The target is a phage tail protein from Burkholderia.

Target sequence: MNKEQIFAAITPATHQEPIKALGGAKLRFKELSGDARESLTRNMGDDFSNARFEALVVVSTVVDDRDNPMFTLDDVAALRKSRATAISEMAAVSMRINNIGAAAEADAAKN

Starting antibody Fv, with its heavy chain (HC) and light chain (LC) each numbered sequentially: VH: QVQLLESGAELARPGASVKLSCKASGYTFTNFFMQWVRQRPGQGLEWIGAILIDFGYIRYSQKFKGKATLTADTSSSTASMQLSSLASEDSAVYYCARQSKFFDYWGQGTSVTVSS VL: DIQMTQSPSSLSASLGGKVTITCKANQDIYGYLAWYQHKPGKGPRLLIYYASKLQSGISSRFSGSGSGRDYSFSISNLEPEDAATYYCLQTYNDPSTFGGGTKLEIK

Predicted structure:
């Protein structure tokens, strides 16, 4: 496997998922690059909470049809005040595609 | 099967320090928050702090800054909490808990007794 | 800090009955609320999360509801093993805070 093949294989992928809280509308979720992961860590800051963490992963991963960010950091406050189950559904996709939290647990337990 | 196994009961004198451990198994240790909570005798549950190793994040309740120090050892999948400058009000049962969405799996608790 | 006022602090109920416990926050917490069962000598057990979602493996006899500042938790068809202390937890803001607890006795 050469350098070009390695870089192609490790390029962040985009996943399209239906969201029940949006009436089944599909959103696009991009895997965190190394830079995006570092930015997420930096933005977690002093006022960290479950609500803030979920909003930050949504902001860091949800993209439009051109793979540009759907949200910015200025949207975090509004996201945190939205229905928790709706934001948690979106954040769960973001976390799963990046192996944050529960997604890896089930397969490891069976192997 | 997710399991959190906490270290044994501690008896300490005022002013001493103790280190409590929480060994995780059945999941990828670094991918989840580890939370610490205490329950003083006759009292409710009280959040102490959290560590998320994968992001290098450590957070304390303001009440416990300077009292508690959270660490983790990824090679042994063990989270630890050191309590310093112990006083009688630190006598409690101390829990570790994993957080995915919420605190979903808890250890059995470690009793700490501080007596003069 | 967000204060969670849990009511009642204790109650007794009969087998097969139904009980309801409430938590009120001193500010909106937007559904970032969970309910736990706690028995002596064991760690707490997660029952309900995001105010109303049932945790995997938990009986549908347990339920939760609410929004804003006001949240409720109910147990139907009470069984002897339901005797425990129940807590709510908010995770909207640090520090995460628990309600004062409700000790349930089964007659």

Every structure and binding outcome here comes from computational prediction, and none has been measured.

## Design 1: HC 55 and LC 50

If you make HC F55D/LC Y50Q in the starting antibody, predicted binding to the target drops sharply. Look at what these rings do. HC F55, in CDR-H2, rests against the target's R37, L40 and I100. LC Y50, in CDR-L2, lies against the target's E54 and S88 and hydrogen bonds to E54.

The variant cannot be placed reliably, so we have no new contacts to inspect. A charge beside leucine and isoleucine is plausibly costly, as is losing the tyrosine's broad face, but we can't divide the blame. The starting antibody remains our working design.

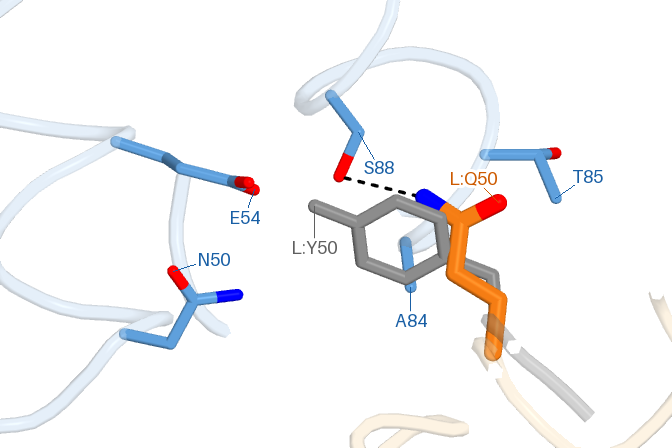
LC Y50Q near target residues N50, E54, A84, T85 and S88, with the old side chain in gray, the new one in orange and the target's residues in blue. Only one of the repeated predictions is pictured each time, with dashes for its possible hydrogen bonds; the text counts only contacts that most of the models share.

## Design 2: HC 101

According to the prediction, the HC K101R variant binds better than the working design. This CDR-H3 residue hydrogen bonds to the target's N50 through its backbone, both before and after. Elsewhere, HC Y57 picks up the target's T41, while HC F32 loses the target's A102.

Arginine keeps the positive charge and offers more hydrogen bond donors, but it finds no new partner here, so the contacts don't really explain the gain. We carry HC K101R forward.

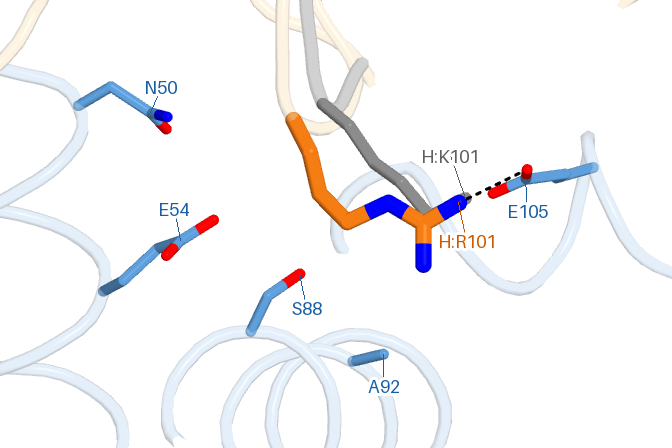
HC K101R with target residues N50, E54, S88, A92 and E105.

## Design 3: HC 31 and LC 30

HC N31G/LC Y30F yields a binder expected to grip the target less firmly than the working design. HC N31, in CDR-H1, holds a target loop with a side-chain hydrogen bond to the backbone of N99 and a backbone-to-backbone bond with G101. Glycine keeps only the latter. In CDR-L1, LC F30 leans on the target's K81 just as the tyrosine does. HC Y57 also slips off the target's T41.

The missing bond to N99 is the natural suspect, though this pair doesn't isolate it. We keep neither mutation.

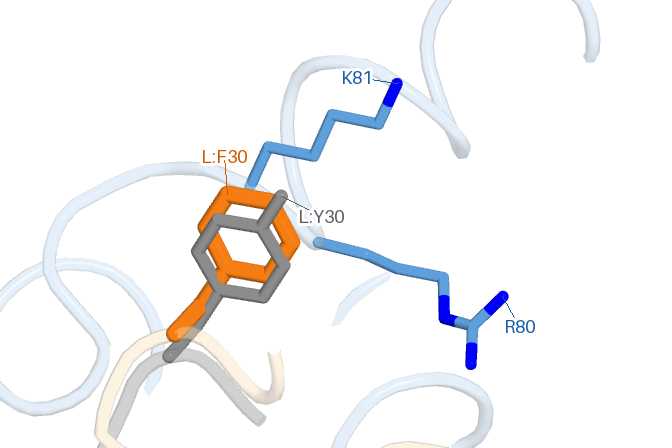
LC Y30F beside target residues R80 and K81.

## Design 4: LC 93

With LC N93Y, predicted affinity holds about level. The asparagine, in CDR-L3, hydrogen bonds to the target's R80. Tyrosine gives that up and only grazes the target's S49, while HC R101 gains a hydrogen bond to the target's S88. So the bond to R80 may be dispensable, or the new one may offset its loss. The working design is unchanged.

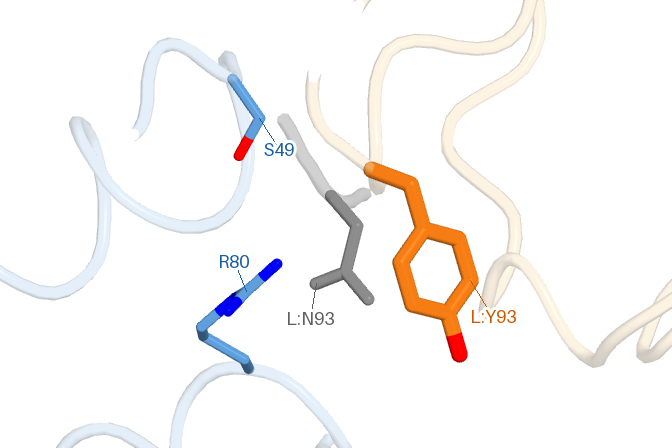
LC N93Y with target residues S49 and R80.

## Design 5: LC 32

The LC Y32I variant is one to drop, with far weaker predicted binding. This CDR-L1 tyrosine lies against the target's A51 and A84, both in helices. With isoleucine, no dependable binding arrangement emerges.

Here we have a single mutation, so we can assign the loss. Greasiness alone is evidently not enough. Alanines leave a shallow surface that a long, flat ring can cover, and a short, branched side chain probably cannot.

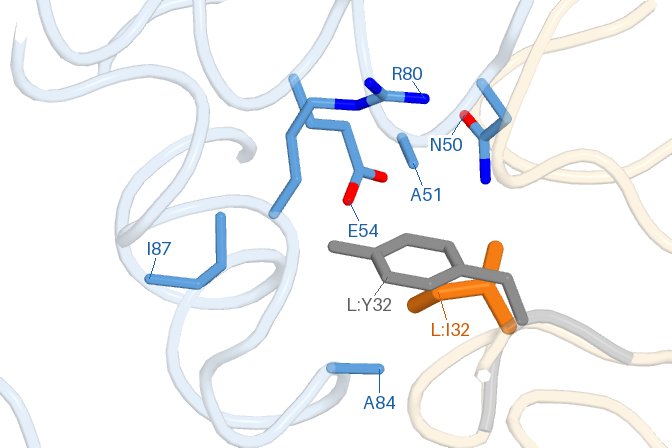
LC Y32I, laid onto the earlier design's pose, with target residues N50, A51, E54, R80, A84 and I87.

## Design 6: HC 57 and HC 59

If you make HC Y57F/R59G, both in CDR-H2, predicted binding goes up. HC Y57 touches the target's T41 and M44. Phenylalanine keeps those and also reaches L40, F48 and F53, a distinctly hydrophobic patch. HC R59 leans on the target's D46, whereas glycine merely brushes the target's F48.

Nearby, HC D54 trades its salt bridge with the target's R37 for a backbone hydrogen bond. LC Y32 gains a hydrogen bond to the target's E54, and LC Y50 loses the target's A84 and T85. Perhaps shedding the hydroxyl and the bulky arginine lets the ring settle in. The credit belongs to the pair, and both join the working design.

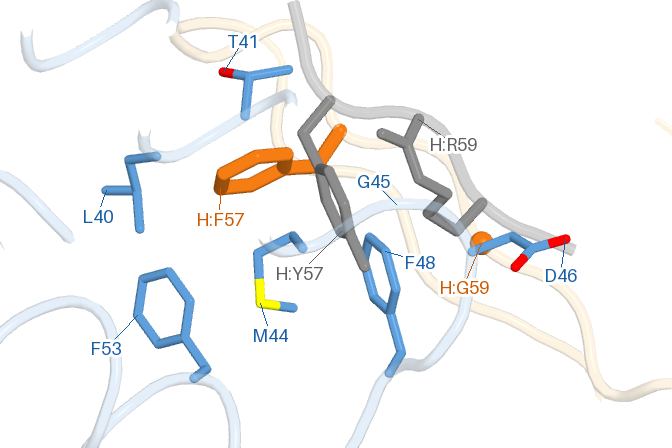
HC Y57F/R59G with target residues L40, T41, M44, G45, D46, F48 and F53.

## Design 7: HC 31 and LC 91

The prediction has HC N31I/LC T91Y binding far worse than the working design. Isoleucine still touches the target's N99 and keeps the backbone bond to G101, but cannot hydrogen bond through its side chain. In CDR-L3, LC Y91 retains threonine's backbone bonds to the target's N50 and A51 and adds packing against N50.

CDR-H3 gains contacts with the target's S88, M95 and G101, yet the hydrogen bonds from LC Y32 to the target's E54 and from LC D94 to the target's F48 backbone disappear. Added contact is no guarantee, then. The lost bond to N99 could matter, and so could crowding by the new ring. We discard both.

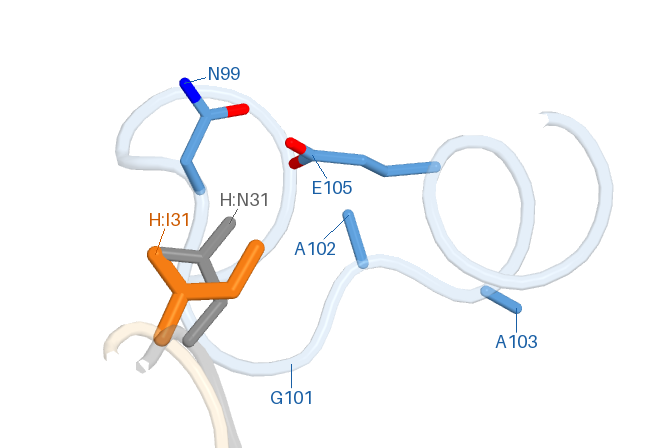
HC N31I with target residues N99, G101, A102, A103 and E105.

## Design 8: LC 31 and LC 92

LC G31F/Y92W gives a binder modelled to grip about as firmly as the working design. In CDR-L3, tryptophan reproduces the tyrosine's role, with backbone bonds to the target's S49 and R80 and packing on A51 and R80. In CDR-L1, phenylalanine covers the target's A84, which glycine hardly reaches.

But LC Y32 loses A84, and LC K53 loses the target's T85. The new ring seems mostly to take over a neighbor's job, and we leave this pair behind.

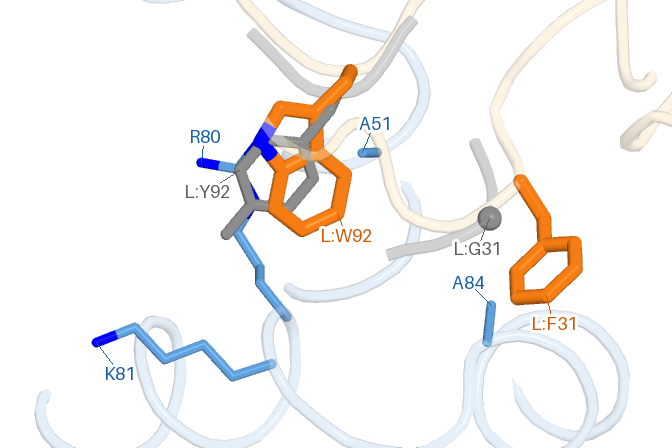
LC G31F/Y92W with target residues A51, R80, K81 and A84.

## Design 9: HC 57 and LC 93

After HC F57Y/LC N93D, expected affinity is essentially unchanged. The restored tyrosine keeps the target's T41 and M44, lets go of L40, F48 and F53, and hydrogen bonds to the backbone of G45. LC D93 turns the hydrogen bond with the target's R80 into a salt bridge. Other contacts around the target's F48 and N50 shift as well.

Gains and losses may cancel, or either ring may suit HC 57 once HC 59 is glycine. That cautions us against crediting phenylalanine alone in design 6. We stay with the working design.

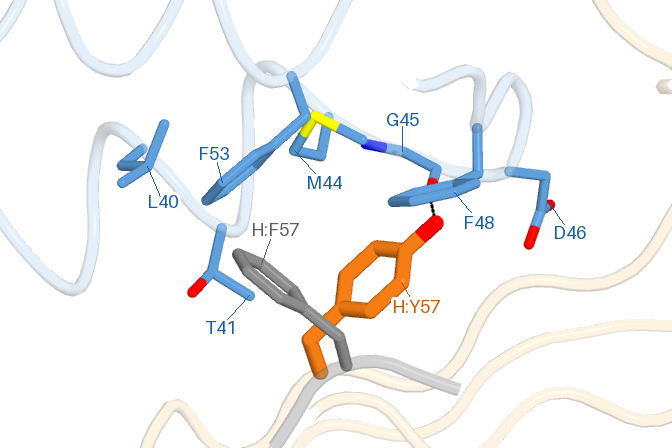
HC F57Y with target residues L40, T41, M44, G45, D46, F48 and F53.

## Design 10: HC 52

The HC L52Y variant comes out as no real gain and no real loss in predicted binding. This CDR-H2 leucine scarcely meets the target's I100, and the larger tyrosine packs against it. HC R98 gains a salt bridge to the target's E105, and HC R101 and LC Y50 bond to the target's S88, while HC D54 loses its bond to the target's R37. The contacts don't tell us why all this brings no benefit. Leucine stays.

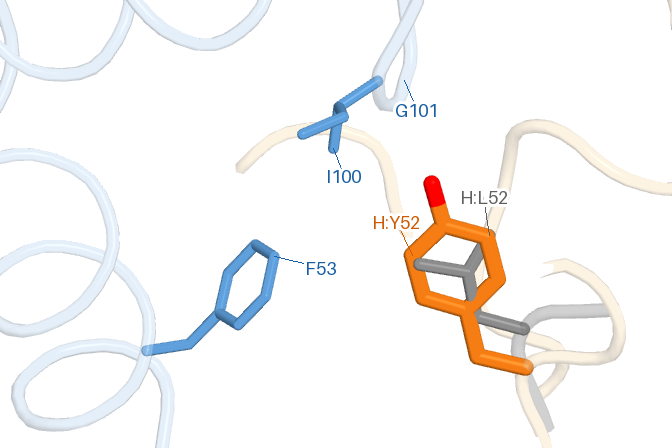
HC L52Y with target residues F53, I100 and G101.

## Design 11: HC 54

If you make HC D54Y, computed binding stays roughly where it is. Tyrosine keeps the backbone bond to the target's R37, packs on R37 and I100, and hydrogen bonds to the backbone of N98. HC L52 and F55 reach the target's F53, but LC Y32 loses its bond to the target's E54. We don't adopt the mutation, though it suggests that a negative charge here is optional, even beside an arginine.

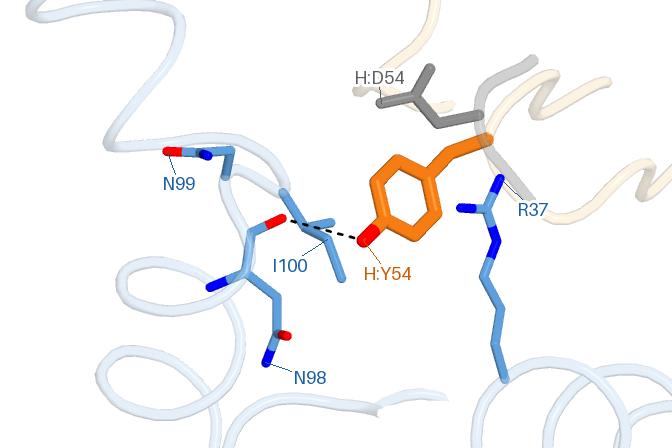
HC D54Y with target residues R37, N98, N99 and I100.

## Design 12: HC 100

By the prediction, HC S100A binds much like the working design. In this CDR-H3 position, serine and alanine alike only skim the target's M95 and G101, so the hydroxyl probably contributes little. A salt bridge from the framework's HC K65 to the target's D46 also goes, with no evident cost. We keep serine.

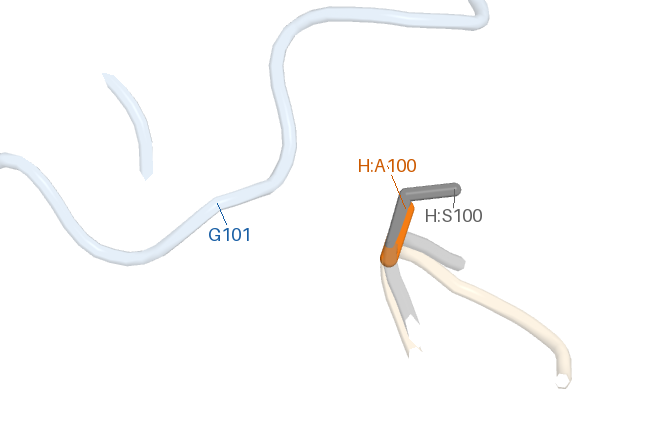
HC S100A beside target residue G101.

## Design 13: HC 54 and LC 96

HC D54N/LC S96L produces a binder predicted to hold the target more firmly than the working design. HC N54 drops the charge and keeps the backbone bond to the target's R37. In CDR-L3, LC S96 has no consistent contact, but leucine reaches the target's F48 and S49. HC Q99 also packs on F48 as LC D94 comes off it, and LC Y32 gains the target's N50.

Placing a hydrophobic side chain against that phenylalanine is an appealing explanation, although leucine is never tested alone. Both mutations enter the working design.

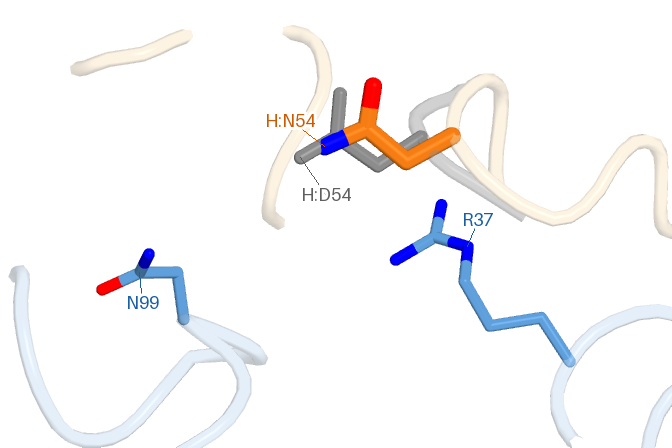
HC D54N with target residues R37 and N99.

## Design 14: HC 32 and HC 33

With HC F32V/F33Y in CDR-H1, modelled affinity barely moves. Valine still touches the target's G101, exchanging A104 for A102. Tyrosine packs on the target's F48 and F53 just as phenylalanine does, while contacts in neighboring CDR-H2 reshuffle. Preserving the ring at HC 33 may be what makes this pair tolerable. We take neither forward.

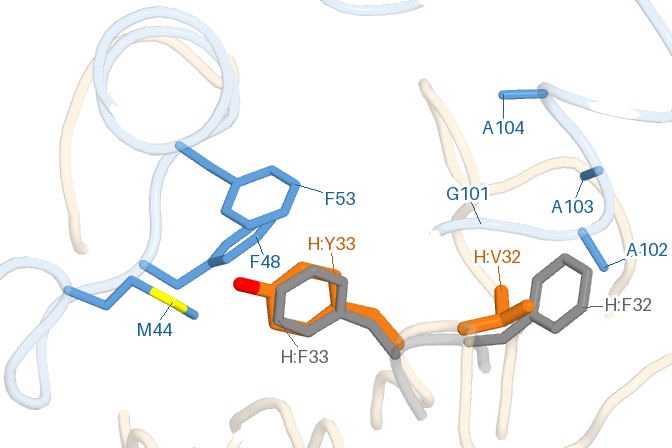
HC F32V/F33Y with target residues M44, F48, F53, G101, A102, A103 and A104.

## Design 15: HC 31

The HC N31S variant is predicted to be about even with the working design, so asparagine stays. Serine loses the packing against the target's N99, but keeps the hydrogen bond to its backbone and the backbone bond with G101.

Now recall glycine and isoleucine here. Neither can make the side-chain bond, and both appear in designs with weaker predicted binding. That points to a small hydrogen-bonding residue, although both came with a second mutation.

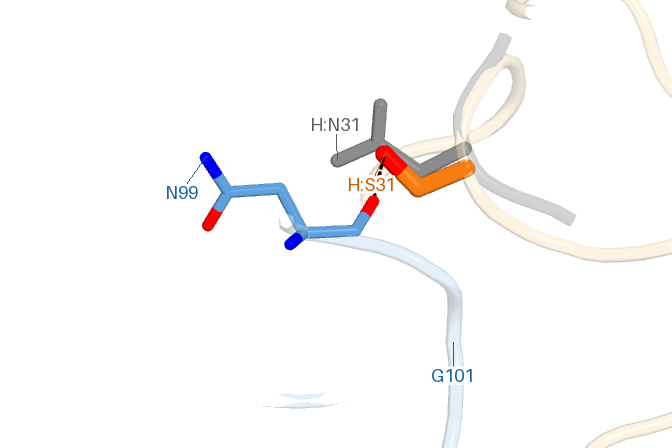
HC N31S with target residues N99 and G101.

## What the target wants

The best design overall is design 13, carrying HC D54N/Y57F/R59G/K101R and LC S96L. Its interface is confidently modelled, and it is predicted to bind far better than the starting antibody.

Its sequence: VH: QVQLLESGAELARPGASVKLSCKASGYTFTNFFMQWVRQRPGQGLEWIGAILINFGFIGYSQKFKGKATLTADTSSSTASMQLSSLASEDSAVYYCARQSRFFDYWGQGTSVTVSS VL: DIQMTQSPSSLSASLGGKVTITCKANQDIYGYLAWYQHKPGKGPRLLIYYASKLQSGISSRFSGSGSGRDYSFSISNLEPEDAATYYCLQTYNDPLTFGGGTKLEIK

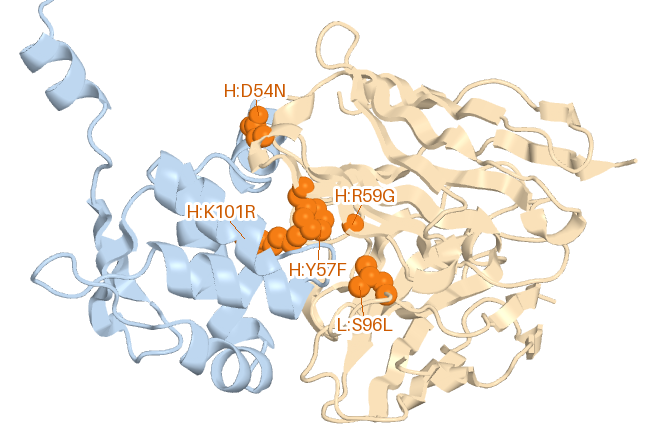
The whole final complex, with the target in pale blue, the binder in pale orange and the side chains that differ from the start as orange spheres.

The predictions favor hydrophobic cover for the target's L40, M44, F48, F53 and I100. That comes from rings at HC 33, 55 and 57, with glycine at HC 59 and leucine at LC 96. They favor tyrosine at LC 32 over the target's A51 and A84, and support keeping LC Y50 against the target's E54 and S88.

Among polar contacts, they favor asparagine or serine at HC 31 for the target's N99 backbone, and arginine over lysine at HC 101. Backbone bonds from HC 101, LC 91 and LC 92 hold the target's S49 to A51 stretch and R80. HC 54 and LC 93 look permissive, and neither extra bulk nor a new salt bridge reliably helps.

The clearest thing to avoid is replacing the ring at LC 32 with a short, branched side chain. On evidence from paired mutations, the predictions also warn against swapping the rings at HC 55 and LC 50 for polar residues, enlarging LC T91, and removing the side-chain hydrogen bond at HC 31.